# A nanobody against a YbjN domain

A lone glutamate lies among leucine, cysteine and valine side chains on the strands of the target, a YbjN domain-containing protein from Actinomycetes. The binder was a 124-residue nanobody, numbered sequentially along its chain rather than by an antibody scheme. All structures and binding outcomes described here were predicted by computation, and none was measured.

Target: MATWADLKSYARSNYKISDEQQDLIKLVFETGNLRSQAVLLCHVTLADADEDWVQIESPFGELNSVNLVQALREVGNTLCGGVSVVGDMVTFRHAVPLLNLNINEFERPLALVTSTADRLEHLLTGADRY

Starting binder: QVQLQESGGGLVQTGGSLRLSCKASGRSISDYGMAWSRQAPGKQREFVASINSDGRIRYYSGSVKGRFTVSRDNAKETVYLQMNDLKPEDSAVYYCAALRGGGGSPILEYYQYWGRGTQVTVSS

The predicted pose of the binder on its target:
Amino acid sequence: MATWADLKSYARSNYKISDEQQDLIKLVFETGNLRSQAVLLCHVTLADADEDWVQIESPFGELNSVNLVQALREVGNTLCGGVSVVGDMVTFRHAVPLLNLNINEFERPLALVTSTADRLEHLLTGADRY
Amino acid sequence: QVQLQESGGGLVQTGGSLRLSCKASGRSISDYGMAWSRQAPGKQREFVASINSDGRIRYYSGSVKGRFTVSRDNAKETVYLQMNDLKPEDSAVYYCAALRGGGGSPILEYYQYWGRGTQVTVSS
Repeated sequence: MATWADLKSYARSNYKISDEQQDLIKLVFETGNLRSQAVLLCHVTLADADEDWVQIESPFGELNSVNLVQALREVGNTLCGGVSVVGDMVTFRHAVPLLNLNINEFERPLALVTSTADRLEHLLTGADRY
Repeated sequence: QVQLQESGGGLVQTGGSLRLSCKASGRSISDYGMAWSRQAPGKQREFVASINSDGRIRYYSGSVKGRFTVSRDNAKETVYLQMNDLKPEDSAVYYCAALRGGGGSPILEYYQYWGRGTQVTVSS
């Protein structure tokens, strides 16, 4: 493994897909108490290395609503991934190469992005505790 | 506010080449990620390529990898799409888009400013 086609086939068999495009799959995870978290799988080619990658990304808030310093401190509680500002959105993202990708090398980062983005969304947008 | 205008579209035969340009005005795009998308009649808009603000990170759709090259010239406020080895399935209206924050993204829903598009038609 793996190609993007292999990953799409795996995702169709294993996850709830809310939207699918040629280079994009939107997954939905139930995270408890009627909450759900959207996670985007993006097929990307890193131009300088001519490498195929999957970017695992989940937005967790709007730029004007999120305490960025608190978000950056909270990502210290996760093993991988980072916070990015993209337009008006704040997102948590991680990428892995597709070449020789084992399933656990996809599923473990996917789980971490999913849980981290859900926690950040809940902590930073759903509750104001001072 | 960023205004975007694409140019360079046209009719070309299979195997041919075109270079699209996207001229920005209103604000400098030097702090923006930029993307190209396309939409054929009856199809969803699809991601083609993106480039971060300093040009070092470029993403491509799998359908165009190895044939298309995105580039930018921030001094001219212009983004380019070089399209080589064109195929009939590349026929579409091509749109330029801008994303504040410096990074490019393959996720078209993030893009805040869009051009009016330029038609590319590839004949067999």

In the starting model, the binder's CDR3 covered that glutamate, Glu57, along with target Leu40, Cys42, Val44 and Val86, and made a backbone hydrogen bond to Gly87. CDR2 and the adjacent framework met target residues from Val44 to Asp52. Each variant was built on the reference, the best design up to that point, and its mutations were carried forward only if it ranked higher.

## 1. Arg58→Tyr

For Arg58→Tyr in CDR2, predicted binding was essentially unchanged relative to the reference. The arginine had formed a salt bridge with target Asp48 and a backbone hydrogen bond with Ala47, against which it also rested. Tyrosine kept only the packing, suggesting that the polar contacts contributed little.

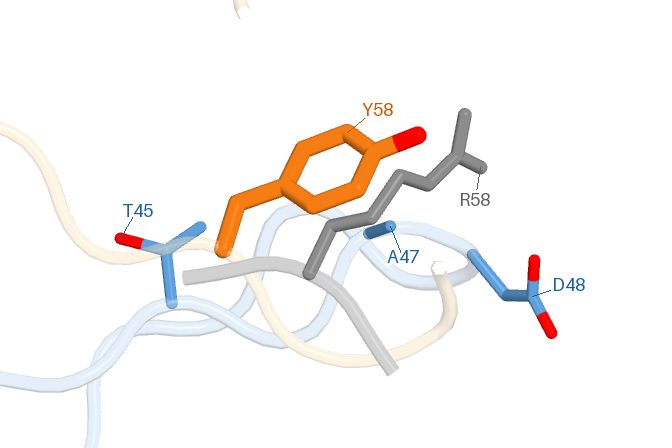
Binder Arg58→Tyr near target Thr45, Ala47 and Asp48, with the old side chain in gray, the new one in orange and target residues in blue. Dashes in these pictures mark polar contacts in a single prediction; the discussion ignores those that don't recur across predictions.

## 2. Tyr59→Lys

Within the binder, Tyr59→Lys did not appreciably alter predicted affinity. Like the tyrosine, this CDR2 lysine lay against target Val44. It added a hydrogen bond to Gln55 but brought a positive charge near Arg93, and the two effects may have cancelled.

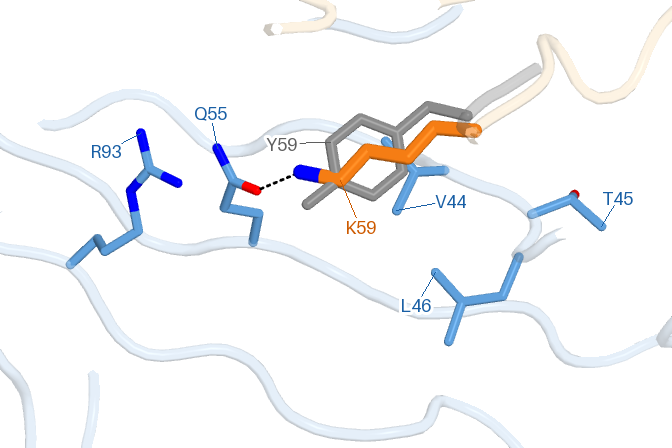
Binder Tyr59→Lys near target Val44, Gln55 and Arg93.

## 3. Arg56→Lys and Ser105→Met

Together, Arg56→Lys and Ser105→Met tended to worsen predicted binding sharply. In CDR2, Arg56 had only grazed target Asp48, and lysine made no consistent contact. In CDR3, methionine reached target Val86, where serine had been free. However, the hydrogen bonds from binder Arg58 to Ala47 and from binder Tyr110 to Glu57 disappeared. The methionine may have crowded Tyr110, although neither mutation was tested alone.

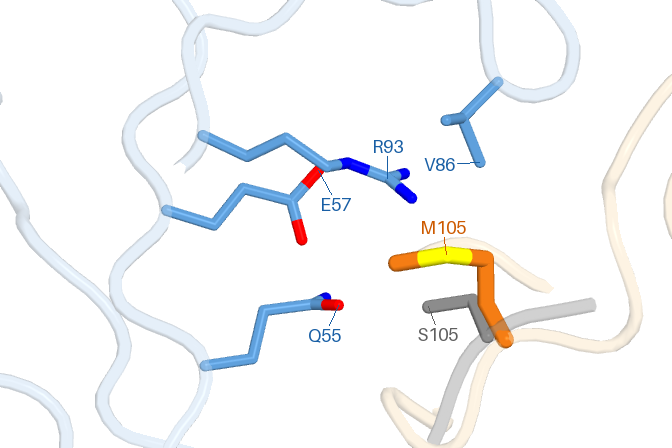
Binder Ser105→Met near target Glu57, Val86 and Arg93.

## 4. Leu99→Ser and Gln112→Asp

Modelling Leu99→Ser with Gln112→Asp, both in CDR3, suggested roughly unchanged binding. Serine traded leucine's hydrophobic contact with target Val86 for a hydrogen bond to the Gly87 backbone. Aspartate placed a negative charge near target Asp88, which glutamine had merely brushed.

The binder also shifted. Its backbone bond to target Ala47 passed from Arg58 to Arg56, while Arg58 paired with target Thr45 and Tyr59 bonded to target Gln55. Framework Tyr60 and Lys65 left target Ala47 and Thr45, respectively. Gains and losses apparently balanced.

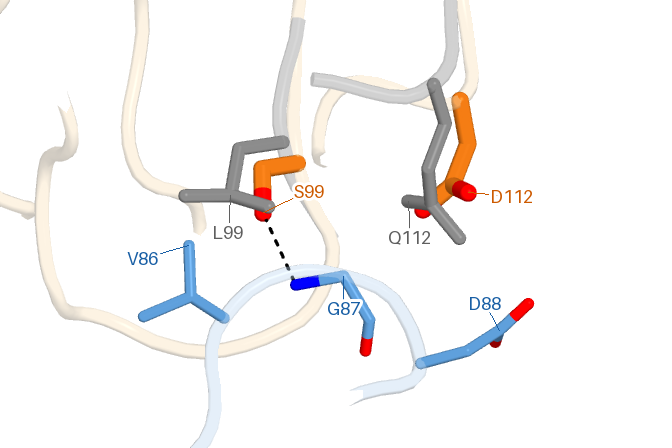
Binder Leu99→Ser and Gln112→Asp near target Val86, Gly87 and Asp88.

## 5. Arg100→Tyr and Gly101→Trp

The sequence containing Arg100→Tyr and Gly101→Trp was predicted to bind more loosely. Position 100 in CDR3 kept its backbone bond to target Gly87, and tryptophan only skimmed Val85, Val86 and Gly87. These contacts did not explain the decline, though replacing glycine may have restricted the loop.

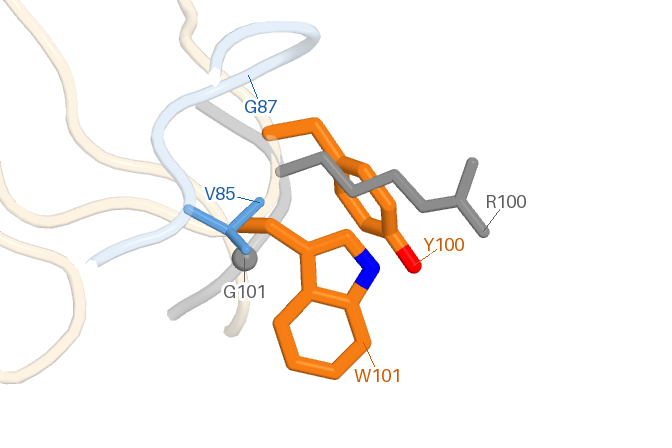
Binder Arg100→Tyr and Gly101→Trp near target Val85 and Gly87.

## 6. Arg56→Lys and Tyr110→Lys

With Arg56→Lys and Tyr110→Lys, predicted binding was greatly weakened relative to the reference. Arg56 had been peripheral, whereas Tyr110 in CDR3 had hydrogen-bonded to target Glu57 and lain against both Glu57 and Val86. The variant could not be placed reliably on the target. Lysine could in principle pair with glutamate, but it lacks a ring to cover the neighbouring hydrophobic surface. Lys56, also present in variant 3, may have contributed.

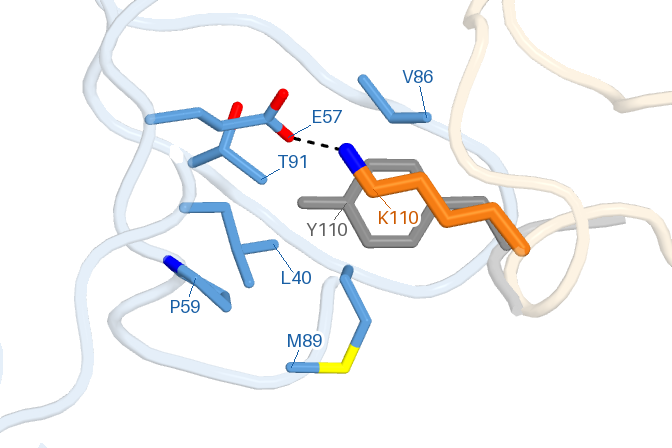
Binder Tyr110→Lys near target Glu57, Val86 and Met89.

## 7. Pro106→Trp

In the binder's CDR3, Pro106→Trp decreased predicted affinity. Tryptophan retained proline's contacts with target Cys42 and Val44 and extended to Gln55, while binder Leu99 gained contact with Gly87. Elsewhere, binder Arg58 lost its backbone bond to Ala47, and Tyr60 and Lys65 lost their packing. The large ring may have fitted this surface poorly.

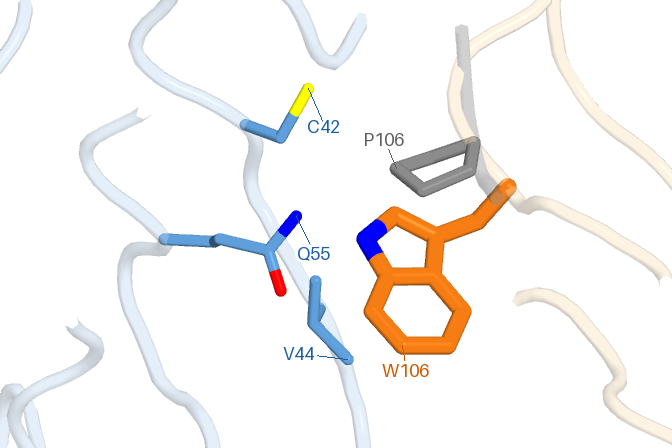
Binder Pro106→Trp near target Cys42, Val44 and Gln55.

## 8. Glu109→His

Glu109→His tended to leave predicted binding alone. This CDR3 glutamate had only a marginal contact with target Gln21, and histidine had no persistent partner. Binder Ile107 gained contact with target Leu24. The Arg58, Tyr60 and Lys65 contacts lost in variant 7 were lost here too, so their absence alone probably did not account for that earlier decline.

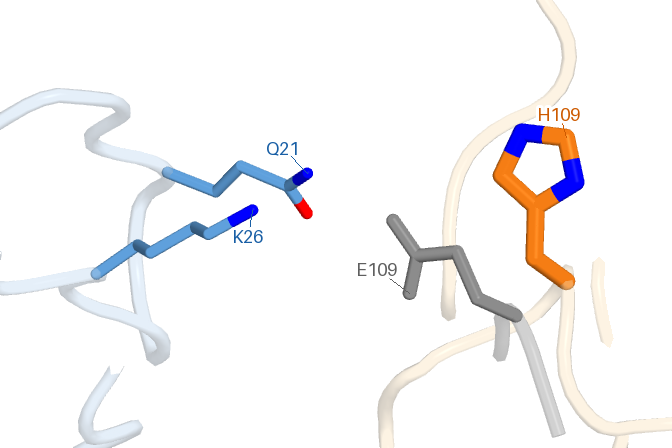
Binder Glu109→His near target Gln21 and Lys26.

## 9. Ile107→Leu and Tyr110→Gly

Modelling Ile107→Leu with Tyr110→Gly suggested much poorer binding. Ile107 in CDR3 had sat against target Leu40, Cys42 and Glu57, whereas leucine only brushed Leu24 and Leu40. Glycine gave up the tyrosine's contacts with Glu57 and Val86. The binder moved, gaining a bond from its Tyr59 to target Gln55 but again losing those Arg58, Tyr60 and Lys65 contacts. Reduced hydrophobic cover was a likely cause, though the mutations' shares could not be separated.

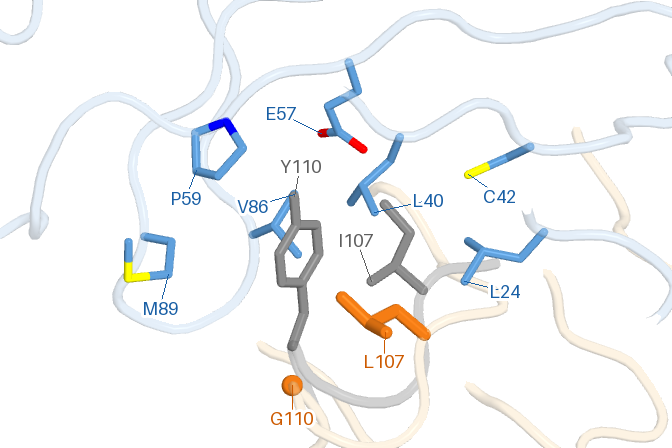
Binder Ile107→Leu and Tyr110→Gly near target Leu40, Cys42, Glu57 and Val86.

## 10. Arg58→Met and Tyr59→Asp

The sequence containing Arg58→Met and Tyr59→Asp was predicted to bind far more loosely. The original pair had engaged target Val44, Ala47 and Asp48, but the variant yielded no dependable binding arrangement. Each position had tolerated a different substitution earlier. Removing a positive charge while adding a negative one may have been unfavorable near the acidic stretch of target Asp48, Asp50 and Asp52.

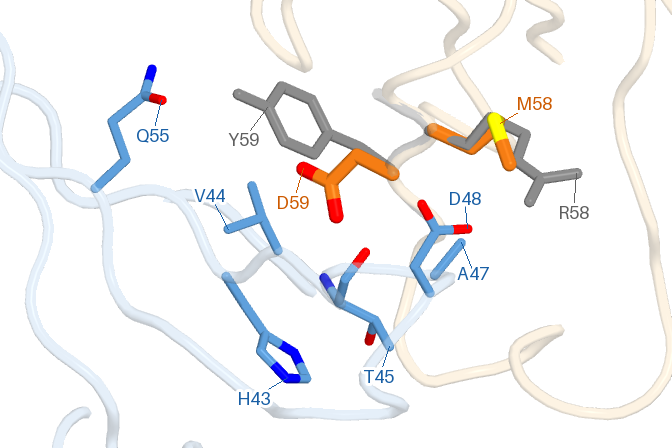
Binder Arg58→Met and Tyr59→Asp, laid onto the earlier design's pose, near target Val44, Ala47 and Asp48.

## 11. Tyr110→Ser

For Tyr110→Ser, predicted binding was markedly weakened relative to the reference. Serine retained a hydroxyl but was apparently too short to reach target Glu57 or Val86, and it made no lasting contact. This single mutation showed that replacing the tyrosine could by itself produce a decline as large as those of variants 6 and 9.

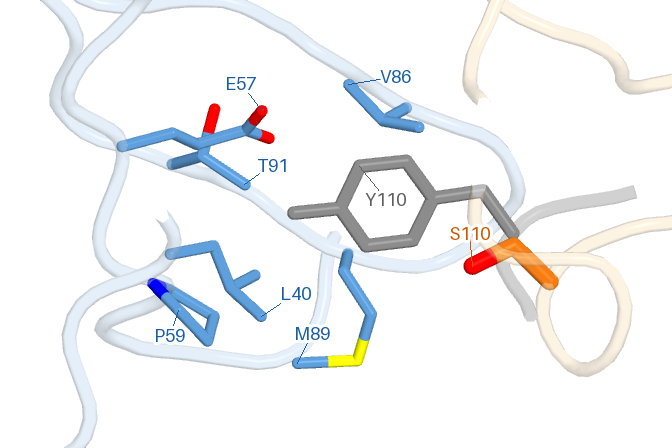
Binder Tyr110→Ser near target Glu57, Val86 and Met89.

## 12. Arg58→Lys

Within the binder, Arg58→Lys left predicted affinity about the same. Lysine stayed against target Ala47 but kept neither the backbone bond nor the Asp48 salt bridge, and binder Pro106 lost contact with Val44. As in variant 1, the salt bridge appeared dispensable.

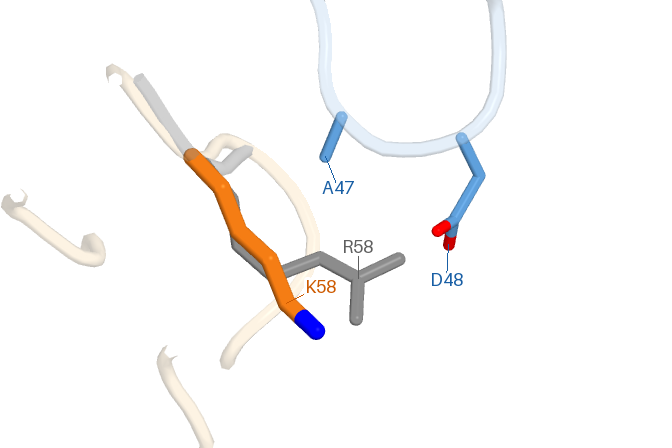
Binder Arg58→Lys near target Ala47 and Asp48.

## 13. Gly104→Arg and Glu109→Tyr

Combining Gly104→Arg and Glu109→Tyr in CDR3 tended to worsen predicted binding. Tyrosine reached target Leu40, which the glutamate had not, and binder Leu99 gained contact with Gly87. However, arginine replaced an unengaged glycine with a positive charge near target Arg93. Repulsion or lost flexibility may have outweighed the added packing, but neither mutation was isolated.

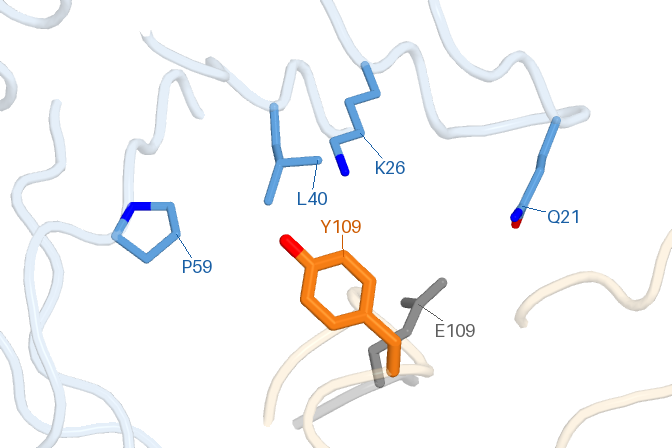
Binder Glu109→Tyr near target Gln21, Lys26 and Leu40.

## 14. Leu99→Val

Modelling Leu99→Val suggested better binding to the target. Both side chains rested against target Val86, so the contacts offered no clear explanation. The shorter, β-branched valine may have fitted more neatly or steadied the base of CDR3. This variant became the reference, in which binder Tyr110 also met target Met89 and binder Gln112 lay against Gly87.

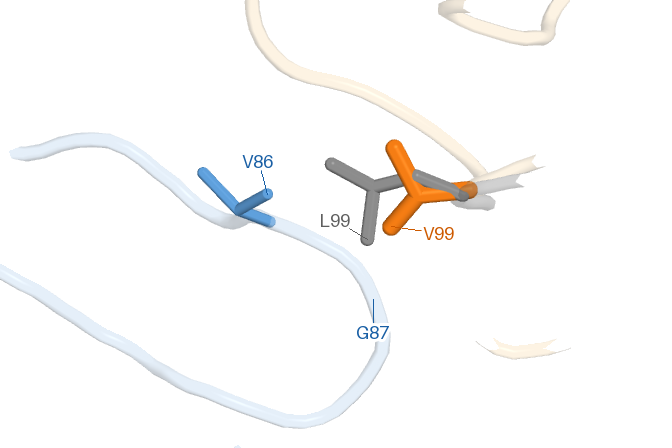
Binder Leu99→Val near target Val86 and Gly87.

## 15. Arg56→Leu and Gln112→Gly

The sequence containing Arg56→Leu and Gln112→Gly was predicted to bind more loosely than the new reference. Where arginine had been free, leucine touched target Asp48 and made a backbone bond to Ala47. Glycine lost glutamine's contact with target Gly87.

The binder shifted much as in variant 4, bonding to target Thr45 and Gln55. Its Arg58 salt bridge and Tyr60 packing were lost, and its Lys65 moved from target Thr45 to His43. The added CDR2 contacts apparently did not offset the losses.

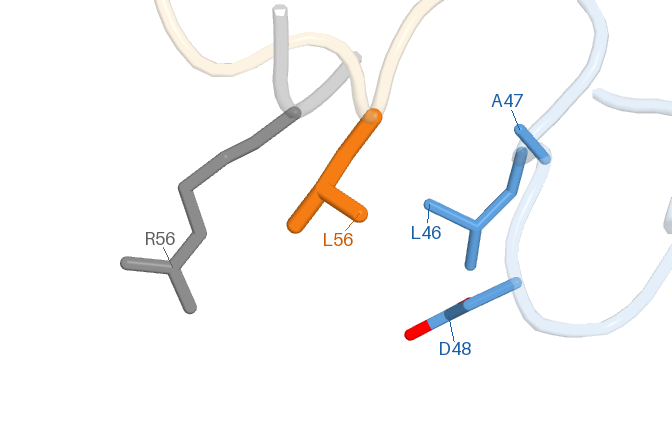
Binder Arg56→Leu near target Leu46, Ala47 and Asp48.

## 16. Tyr59→Trp and Val99→Thr

With Tyr59→Trp and Val99→Thr, predicted binding was weakened relative to the reference. Tryptophan preserved the contact with target Val44. Threonine, similar in shape to valine but polar, exchanged packing against Val86 for a hydrogen bond to the Gly87 backbone. Serine had made that exchange without net cost in variant 4, but against a leucine reference and with a different partner mutation. Either the lost valine or the bulkier ring could have been responsible here.

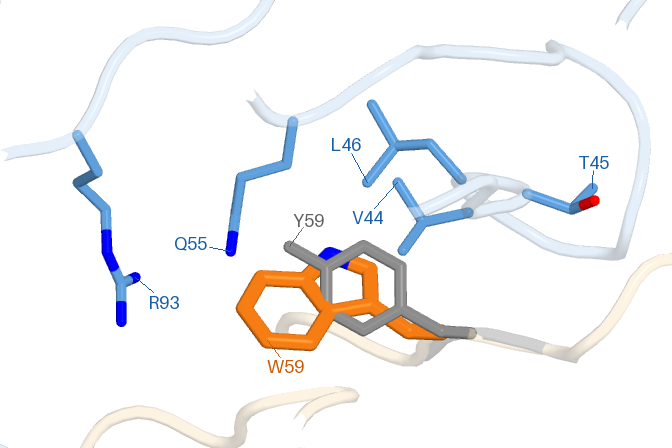
Binder Tyr59→Trp near target Val44, Gln55 and Arg93.

## 17. Val99→Lys

Within the binder, Val99→Lys strongly decreased predicted affinity. Lysine still lay against target Val86, but binder Tyr110 lost contact with Met89. A long, charged side chain probably suited this hydrophobic spot poorly and may have disturbed the tyrosine.

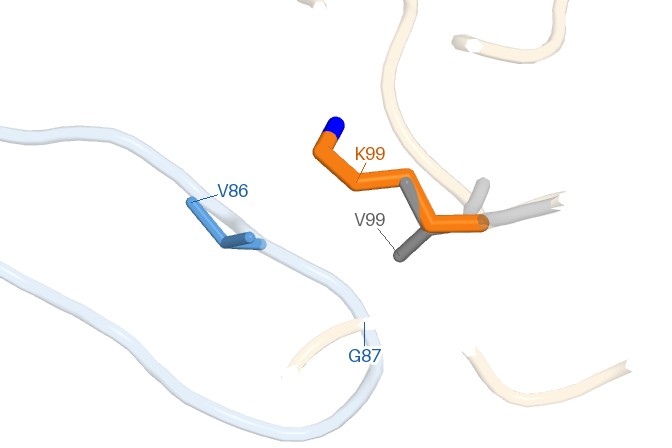
Binder Val99→Lys near target Val86 and Gly87.

## 18. Tyr59→Ser and Pro106→Ile

Together, Tyr59→Ser and Pro106→Ile tended to improve predicted binding. Serine gave up the tyrosine's packing against target Val44 and only grazed His43, Val44 and Thr45. Isoleucine kept proline's contact with Cys42 and exchanged Val44 for Asp23. The backbone of binder Gly104 gained a hydrogen bond to target Arg93, while the Arg58 salt bridge and the Tyr60 and Lys65 packing were lost. A smaller residue at 59 and an aliphatic one at 106 may have let the binder settle differently, but neither could be credited alone. Both were carried forward.

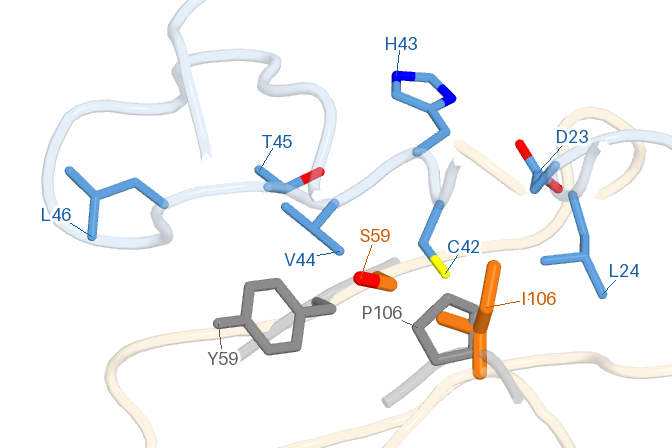
Binder Tyr59→Ser and Pro106→Ile near target Asp23, Cys42, Val44 and Thr45.

## The final design

Variant 18 was the best overall. It carried Tyr59→Ser, Leu99→Val and Pro106→Ile and was predicted to bind better than the starting design, with moderate confidence in the modelled interface.

Final binder: QVQLQESGGGLVQTGGSLRLSCKASGRSISDYGMAWSRQAPGKQREFVASINSDGRIRSYSGSVKGRFTVSRDNAKETVYLQMNDLKPEDSAVYYCAAVRGGGGSIILEYYQYWGRGTQVTVSS

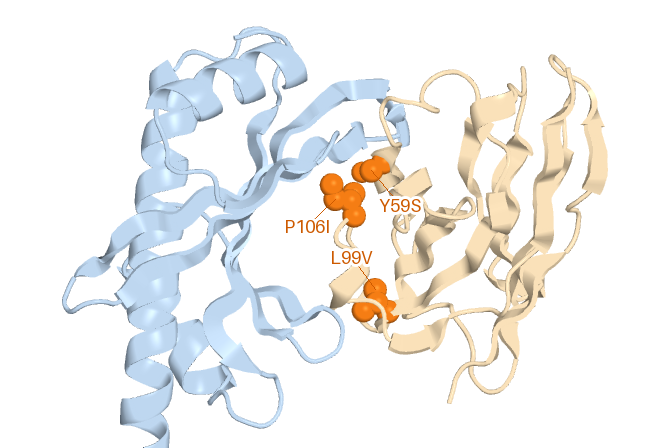
The whole final complex, with the target in pale blue, the binder in pale orange and side chains that differ from the start as orange spheres.

## What the target wants from a binder

The predictions favored hydrophobic CDR3 side chains over the target's strands. In the final model, binder Val99 met Val86, Ile106 met Cys42 and Asp23, Ile107 covered Leu24, Leu40 and Cys42, and Tyr110 covered Val86 and Met89. The clearest preferences were for a compact nonpolar residue at 99 and for retaining tyrosine at 110. That tyrosine no longer bonded to Glu57 in the final model, suggesting that its ring mattered more than its hydroxyl. Support for the two isoleucines came from their contacts and from paired mutations.

Backbone hydrogen bonds surrounded this core, joining binder Arg56 to Ala47, Arg58 to Thr45, Arg100 to Gly87 and Gly104 to Arg93. Framework Ser61, Gly62 and Lys65 added polar contacts with target Gln22, Asp23 and Asp52, respectively. Binder positions 58, 59 and 109 tolerated the single substitutions tried.

The predictions disfavored lysine at binder position 99, tryptophan at 106 and loss of the ring at 110. Less certainly, because the mutations came in pairs, they disfavored lysine at 56, aspartate at 59 alongside an uncharged 58, and large residues at 101, 104 and 105, where the favored design kept glycine or serine.